The target was a reactive intermediate/imine deaminase from a Marinimicrobia bacterium, possibly just one domain of it. Its binding site lay across helices and an adjoining loop, where hydrophobic side chains sat among acidic ones.

Target sequence: MKRPLSNKTNIPLGPYSQYICSDNYVFTSGQIGINPSSGKLINNNFDDQLLQILENISKLLEESGSSFNKIIKITIYLTDLSNFNELNSILSMFYENKDFDNLPARSTVQVSRLPKDALIEIDVVAKL

Starting nanobody: EVQLVESGGGLVQAGGSLRLSCVASGITLDGRLMAWYRQPPGNERDWVATIRGEHTLYADSVKGRFTVSRDNAKNTLYLQMNSLEPEDTATYYCWDFDQKIWGQGTLVTVSS

Computed backbone of the complex, before any changes:
Amino acid sequence: MKRPLSNKTNIPLGPYSQYICSDNYVFTSGQIGINPSSGKLINNNFDDQLLQILENISKLLEESGSSFNKIIKITIYLTDLSNFNELNSILSMFYENKDFDNLPARSTVQVSRLPKDALIEIDVVAKL
Amino acid sequence: EVQLVESGGGLVQAGGSLRLSCVASGITLDGRLMAWYRQPPGNERDWVATIRGEHTLYADSVKGRFTVSRDNAKNTLYLQMNSLEPEDTATYYCWDFDQKIWGQGTLVTVSS
């Protein structure tokens, strides 16, 4: 089982790994919009938090030997579902216009509160 | 009126480099969600790279070879393209997510 050596994302806050490789899959921990340089949320803007999360996930996947195109499941936690259309708009740029057959399975749910009062948290499962 | 004007395209041999520019007017690029797209001949536009603040994201096909950046003083978005391959041949466009506008595009041709 492979674990990260990178420190370019969240500072560990408890007993968990940033990702785990098992068999042909990579499982990431839930990512919130933490600026790796400061260790704090990037800001209170939804778009900025989402983009920080996607950057962090991209780096974790690359370190593990995977990539964004290999994501098969994405789980998204929002504190406010009114951001659903903005979420979709930003996520859509990562998929080729003609390749809807490669979209990951997805869950998007509203939760009462996220760590550090984040607006959004995401975890993924990807193929190696 | 918001306008995006791309430039810097041209003919380059495989393995070469180019830097594309996108000059914005009517908006300030600092803090905006901007992207580069490309349209290969006879195909639809494909996403290349995205930038907002210090956050950058890249399509898998260009990761490690292309770098998006901005110069706020010049209100200009850049795409540094290294290790160019023939499949990088396309018209390149910049895109502003807020205004939902494209520039006119700049043609990049990569020869063998």

All structures and binding effects here were computed, not measured. Residues are numbered sequentially along each chain, without an antibody numbering scheme. Every substitution was in the binder, and each variant was built on and compared with the best design so far.

The first variant was R52->Y + H55->R + L57->W; predicted classification: affinity-reducing. In the binder's CDR2, R52 had formed a salt bridge with target D48, H55 had hydrogen-bonded to target E55, and L57 had rested against target L54 and F94. The variant could not be placed reliably, so lost charge pairing and added bulk were only possible explanations.

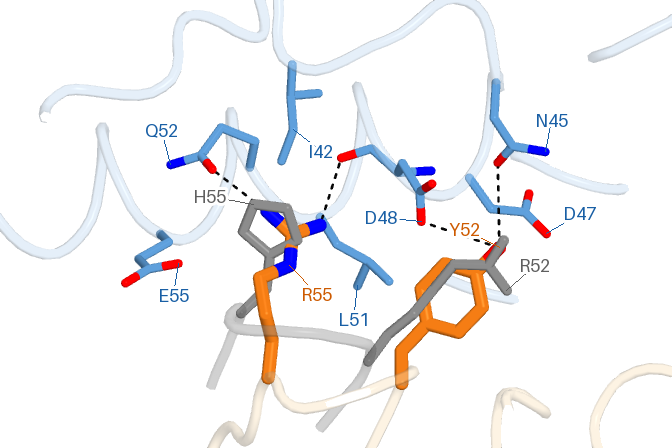
R52->Y and H55->R near target D48, L51 and E55, with old side chains in gray, new ones in orange and target residues in blue. The close-ups each come from a single predicted structure, whose polar contacts are dashed; the text goes by what most predictions agree on, which may be fewer bonds.

The T50->Y + R52->L + T56->K variant looked like a step backward in predicted binding. These CDR2 substitutions put a large ring where threonine had met target M93, removed the charge facing target D48, and added lysine at the interface's edge. No dependable binding geometry emerged, and this variant was also set aside.

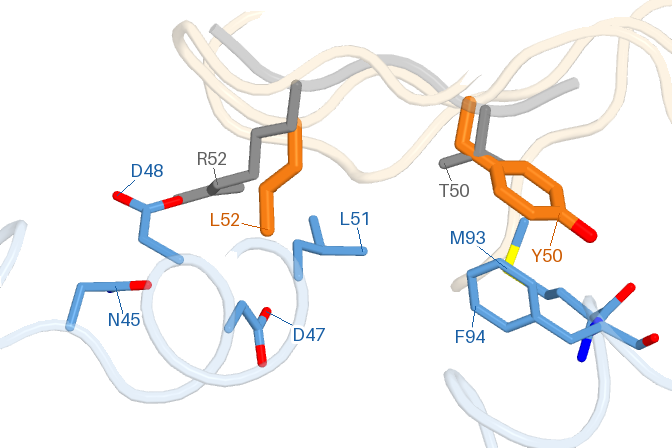
R52->L and T50->Y near target D48, L51, M93 and F94.

Introduced into the starting design, L33->W + H55->M + F97->Y boosted predicted binding. In CDR1, L33 had only grazed target L51 and I90, whereas tryptophan spread across target D47, L51, I90, M93 and F94. Binder M55 stayed against target L51 and Q52 but lacked histidine's hydrogen bond, and Y97 in CDR3 kept the contact with target M93. The broad indole ring plausibly covered more hydrophobic surface, though its contribution was not isolated. All three were carried forward.

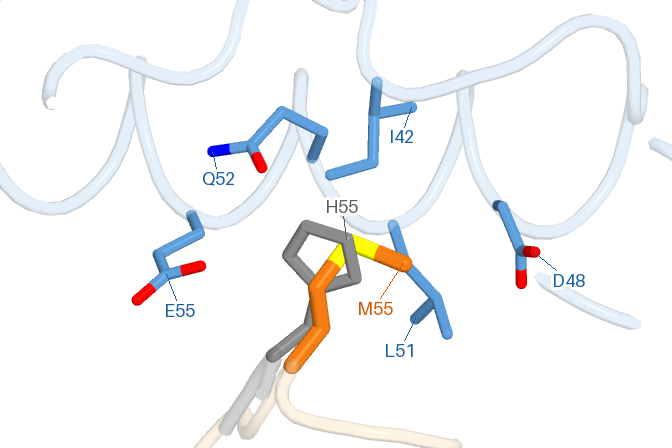
H55->M near target I42, L51, Q52 and E55.

Predicted affinity after R52->F + L57->F was greatly reduced. Binder R52 had still been paired with target D48, and L57 had lain against target L54 and F94. Phenylalanine could not form a salt bridge and would need more room than leucine, but the model offered no trustworthy complex in which to examine either effect.

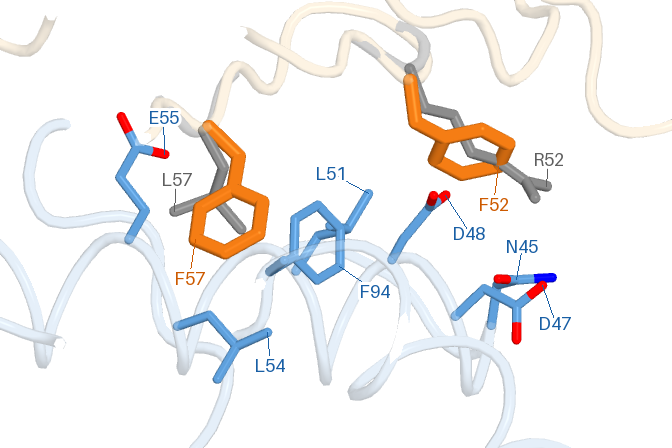
L57->F and R52->F laid onto the earlier design's pose, near target D48, L51, L54 and F94.

Next came T28->I + D98->T, classified as affinity-enhancing by prediction and carried forward. Neither the CDR1 nor the CDR3 position touched the target consistently, before or after, so their contacts did not explain the gain. Removing a negative charge may have suited this acidic surface. Elsewhere, binder Y97 gained contact with target F94, and in this design binder R52 paired with target E55 rather than D48.

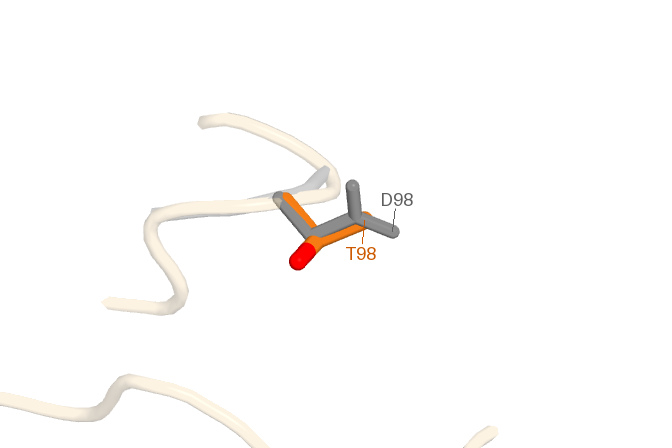
D98->T with the old binder laid onto the new pose and no target residue close enough to be drawn.

R52->Y + M55->I + L57->I looked like a long step backward for modelled binding. Binder R52 and M55 had both met target E55, while L57 had contacted target F68 and F94. The substitutions removed a positive charge and introduced stiffer, beta-branched side chains into CDR2. Either change might have disturbed the fit, which could no longer be modelled with confidence.

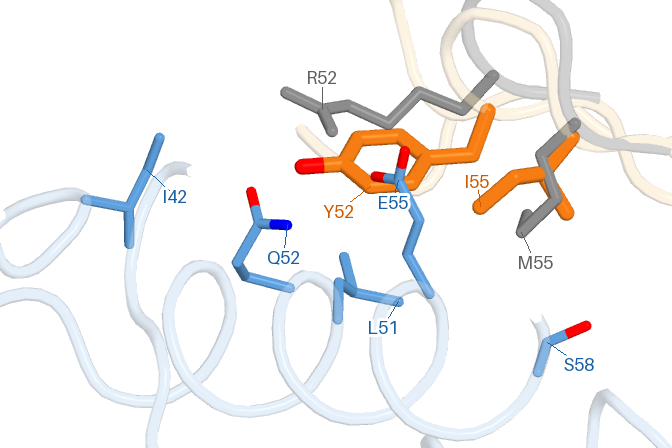
R52->Y and M55->I laid onto the earlier design's pose, near target L51, E55 and S58.

Swapped into the best design so far, R32->N + W33->L + R52->K + K100->N severely impaired predicted binding. Binder R32 had made no lasting contact, but W33 had covered target L51, L54, E55 and F94, and K100 in CDR3 had formed salt bridges with target D47 and E86. Lysine preserved the charge at binder position 52, yet no convincing complex resulted, perhaps because hydrophobic cover and other charge pairs were lost together.

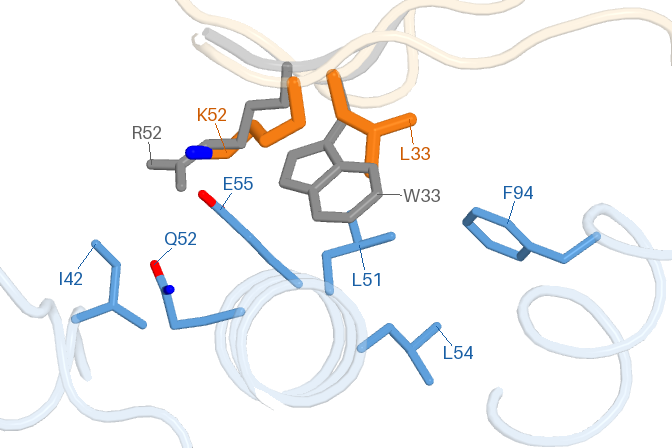
W33->L and R52->K laid onto the earlier design's pose, near target L51, L54, E55 and F94.

Expected affinity after L29->F + T56->K + Y58->H + Q99->N improved, and this became the best design so far. Binder positions 29, 56 and 99 made no persistent target contact in either form. In CDR2, Y58 had hydrogen-bonded through its backbone to target N69, which histidine merely brushed.

The gains appeared elsewhere: binder W33 formed a hydrogen bond to the backbone of target L51, and framework W47 met target E96. Other contacts disappeared, including binder L57 with target F94 and binder M55 with target E55. The benefit may have come indirectly, through a small resettling of the interface.

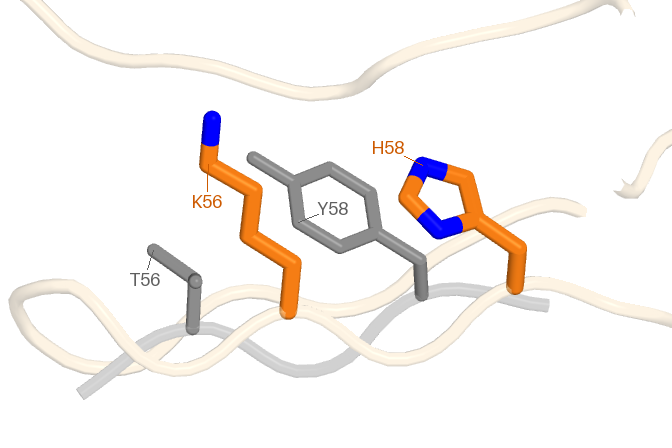
Y58->H and T56->K, with no target residue close enough to be drawn.

For T50->H + R52->L + A59->M + W95->M, the predicted classification was strongly affinity-reducing. The binder's small T50 and A59 had fitted against target F94 and E96, and W95 in CDR3 had touched target M93. Enlarging the small residues risked crowding, while the other substitutions removed an aromatic ring and the salt bridge to target E55. With no reliable complex, these effects could not be separated.

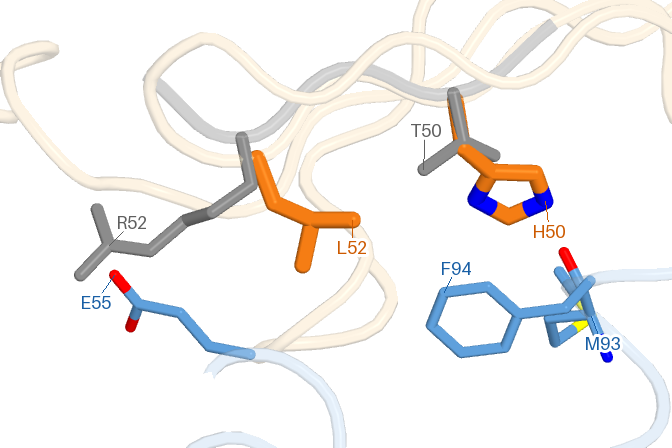
R52->L and T50->H laid onto the earlier design's pose, near target E55, M93 and F94.

L57->F + H58->F + T98->I appeared to be a major setback in computed binding. Binder L57 had leaned on target F68, while H58 and T98 had only skimmed target N69 and L51, respectively. All the charged residues were retained, yet the binder's placement became uncertain. Adding hydrophobic bulk around the rim was evidently not enough to help.

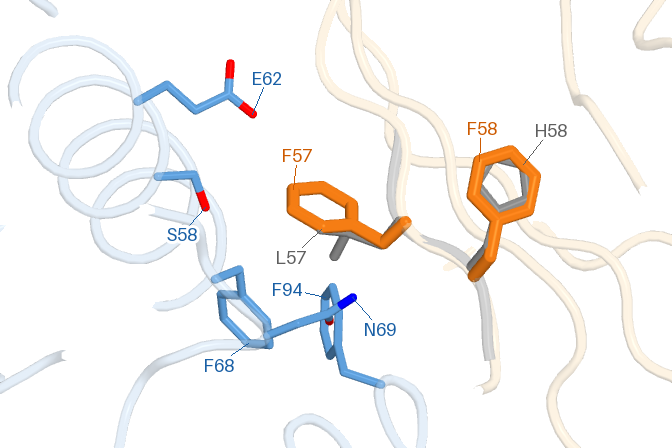
L57->F and H58->F laid onto the earlier design's pose, near target F68, N69 and F94.

Applied to the same design, W33->M + M55->Q + L57->V sharply weakened predicted binding. Methionine lacked both the flat face of binder W33 and the ring NH able to bond to the backbone of target L51. Glutamine added polarity where binder M55 had met target S58 and E62, and valine shortened the reach toward target F68. These were plausible costs, though no credible arrangement was found.

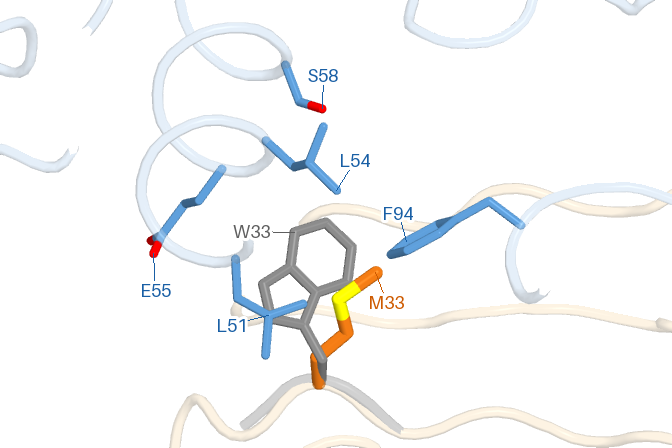
W33->M laid onto the earlier design's pose, near target L51, L54, E55 and F94.

Modelled affinity after T50->S + R52->K + A59->S + K100->Y fell steeply. The CDR2 substitutions were chemically modest, at positions facing target F94, E55 and E96. Tyrosine, however, could not reproduce the salt bridges from binder K100 to target D47 and E86. That was a reasonable suspect, but the complex was too uncertain to clear the milder substitutions.

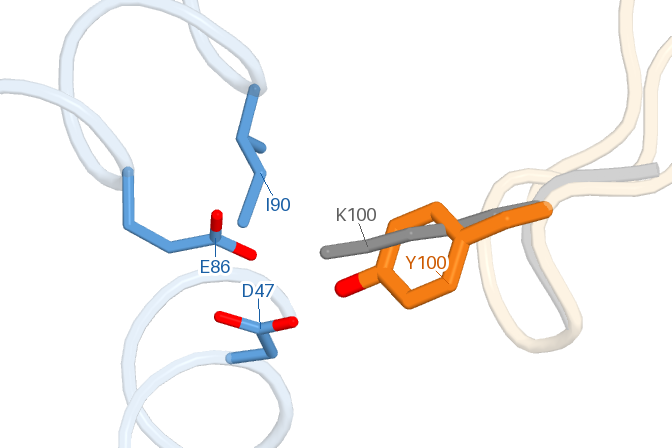
K100->Y laid onto the earlier design's pose, near target D47, E86 and I90.

W33->L + W95->L was predicted to be strongly affinity-reducing. Here the new contacts could be inspected. Binder L33 touched target L51 and M93, but lost tryptophan's hydrogen bond and its contacts with target L54, E55 and F94. Binder L95 hardly reached target M93. The nanobody shifted, and its W47 moved from target E96 to M93. Leucine was still hydrophobic, so ring size, shape or hydrogen bonding probably mattered at one or both positions.

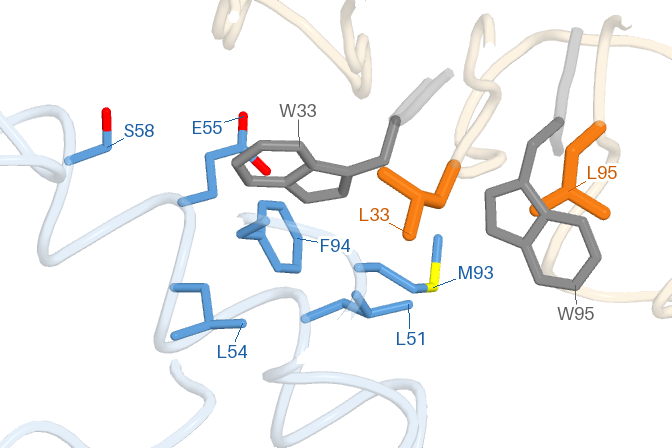
W33->L and W95->L near target L51, L54, E55, M93 and F94.

By prediction, L57->P + Y97->W + K100->S looked like a large step backward. Binder Y97 had nestled against target L51, M93 and F94 and hydrogen-bonded to the M93 backbone. Tryptophan changed that ring's shape and removed its hydroxyl, serine gave up the salt bridges of binder K100, and proline may have distorted CDR2 beside target F68. The resulting pose was unreliable.

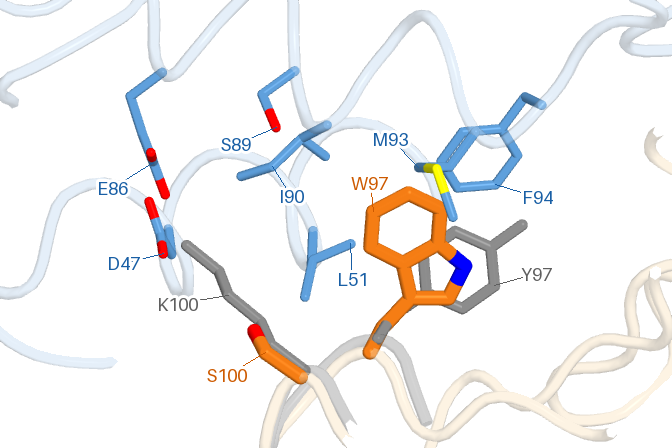
Y97->W and K100->S laid onto the earlier design's pose, near target D47, L51, E86 and M93.

Placed in the best design so far, Y97->R + K100->L badly impaired expected binding. The pair put a charge where the binder had faced hydrophobic target L51, M93 and F94, and a hydrocarbon where it had faced acidic D47 and E86. No clear binding mode survived. Net charge was unchanged, suggesting that the placement of each chemical group mattered.

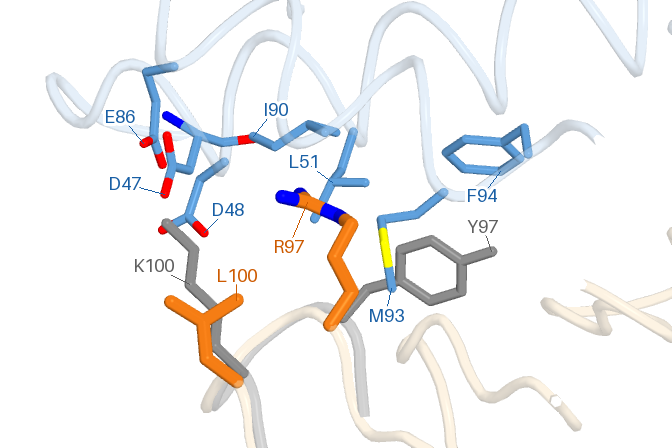
Y97->R and K100->L laid onto the earlier design's pose, near target D47, E86, M93 and F94.

Computed affinity after R52->N + H58->Y + A59->L + T98->G was much lower. Short, neutral asparagine could not replace the salt bridge from binder R52 to target E55, and leucine may have crowded target E96. The other two positions had touched target N69 and L51 only lightly. Without a well-defined complex, the cause stayed open.

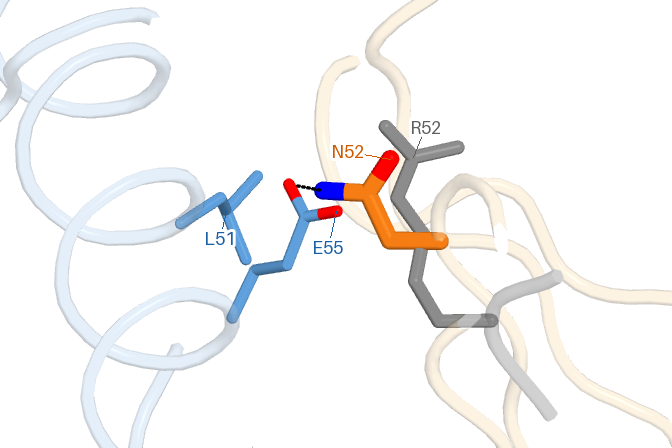
R52->N near target L51 and E55.

The best design overall combined L33->W + H55->M + F97->Y, then T28->I + D98->T, and then L29->F + T56->K + Y58->H + Q99->N. Its predicted binding was far better than that of the starting nanobody, although the modelled interface was only moderately confident.

Final sequence: EVQLVESGGGLVQAGGSLRLSCVASGIIFDGRWMAWYRQPPGNERDWVATIRGEMKLHADSVKGRFTVSRDNAKNTLYLQMNSLEPEDTATYYCWDYTNKIWGQGTLVTVSS

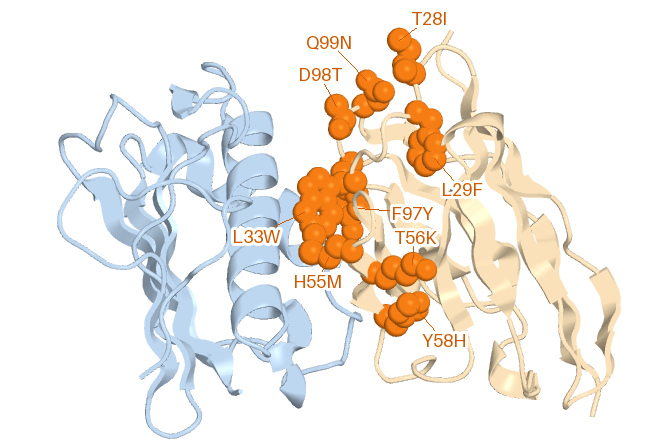
The whole final complex, with the target in pale blue, the binder in pale orange and side chains that differ from the start as orange spheres.

Taken together, the predictions favored aromatic cover over the target's hydrophobic patch of L51, L54, M93 and F94. Binder W33 and Y97 supplied it while also hydrogen-bonding to the target's backbone, supported by W95 and framework Y37, W47 and W102. Around that patch they favored positive side chains facing acids: binder R52 at target E55, and binder K100 at target D47 and E86. The remaining close fits used small or medium side chains, with binder T50 at target F94, A59 at target E96, M55 at target S58 and E62, and L57 at target F68.

The predictions disfavored shrinking binder W33, neutralizing K100, or replacing T50, R52, L57, A59, W95 or Y97; even variants with lysine at position 52 fared poorly. Because substitutions always came in groups, these were patterns rather than proof for any single position. The favored binder kept its aromatic center and flanking positive charges, and avoided extra bulk at the close fits in CDR2.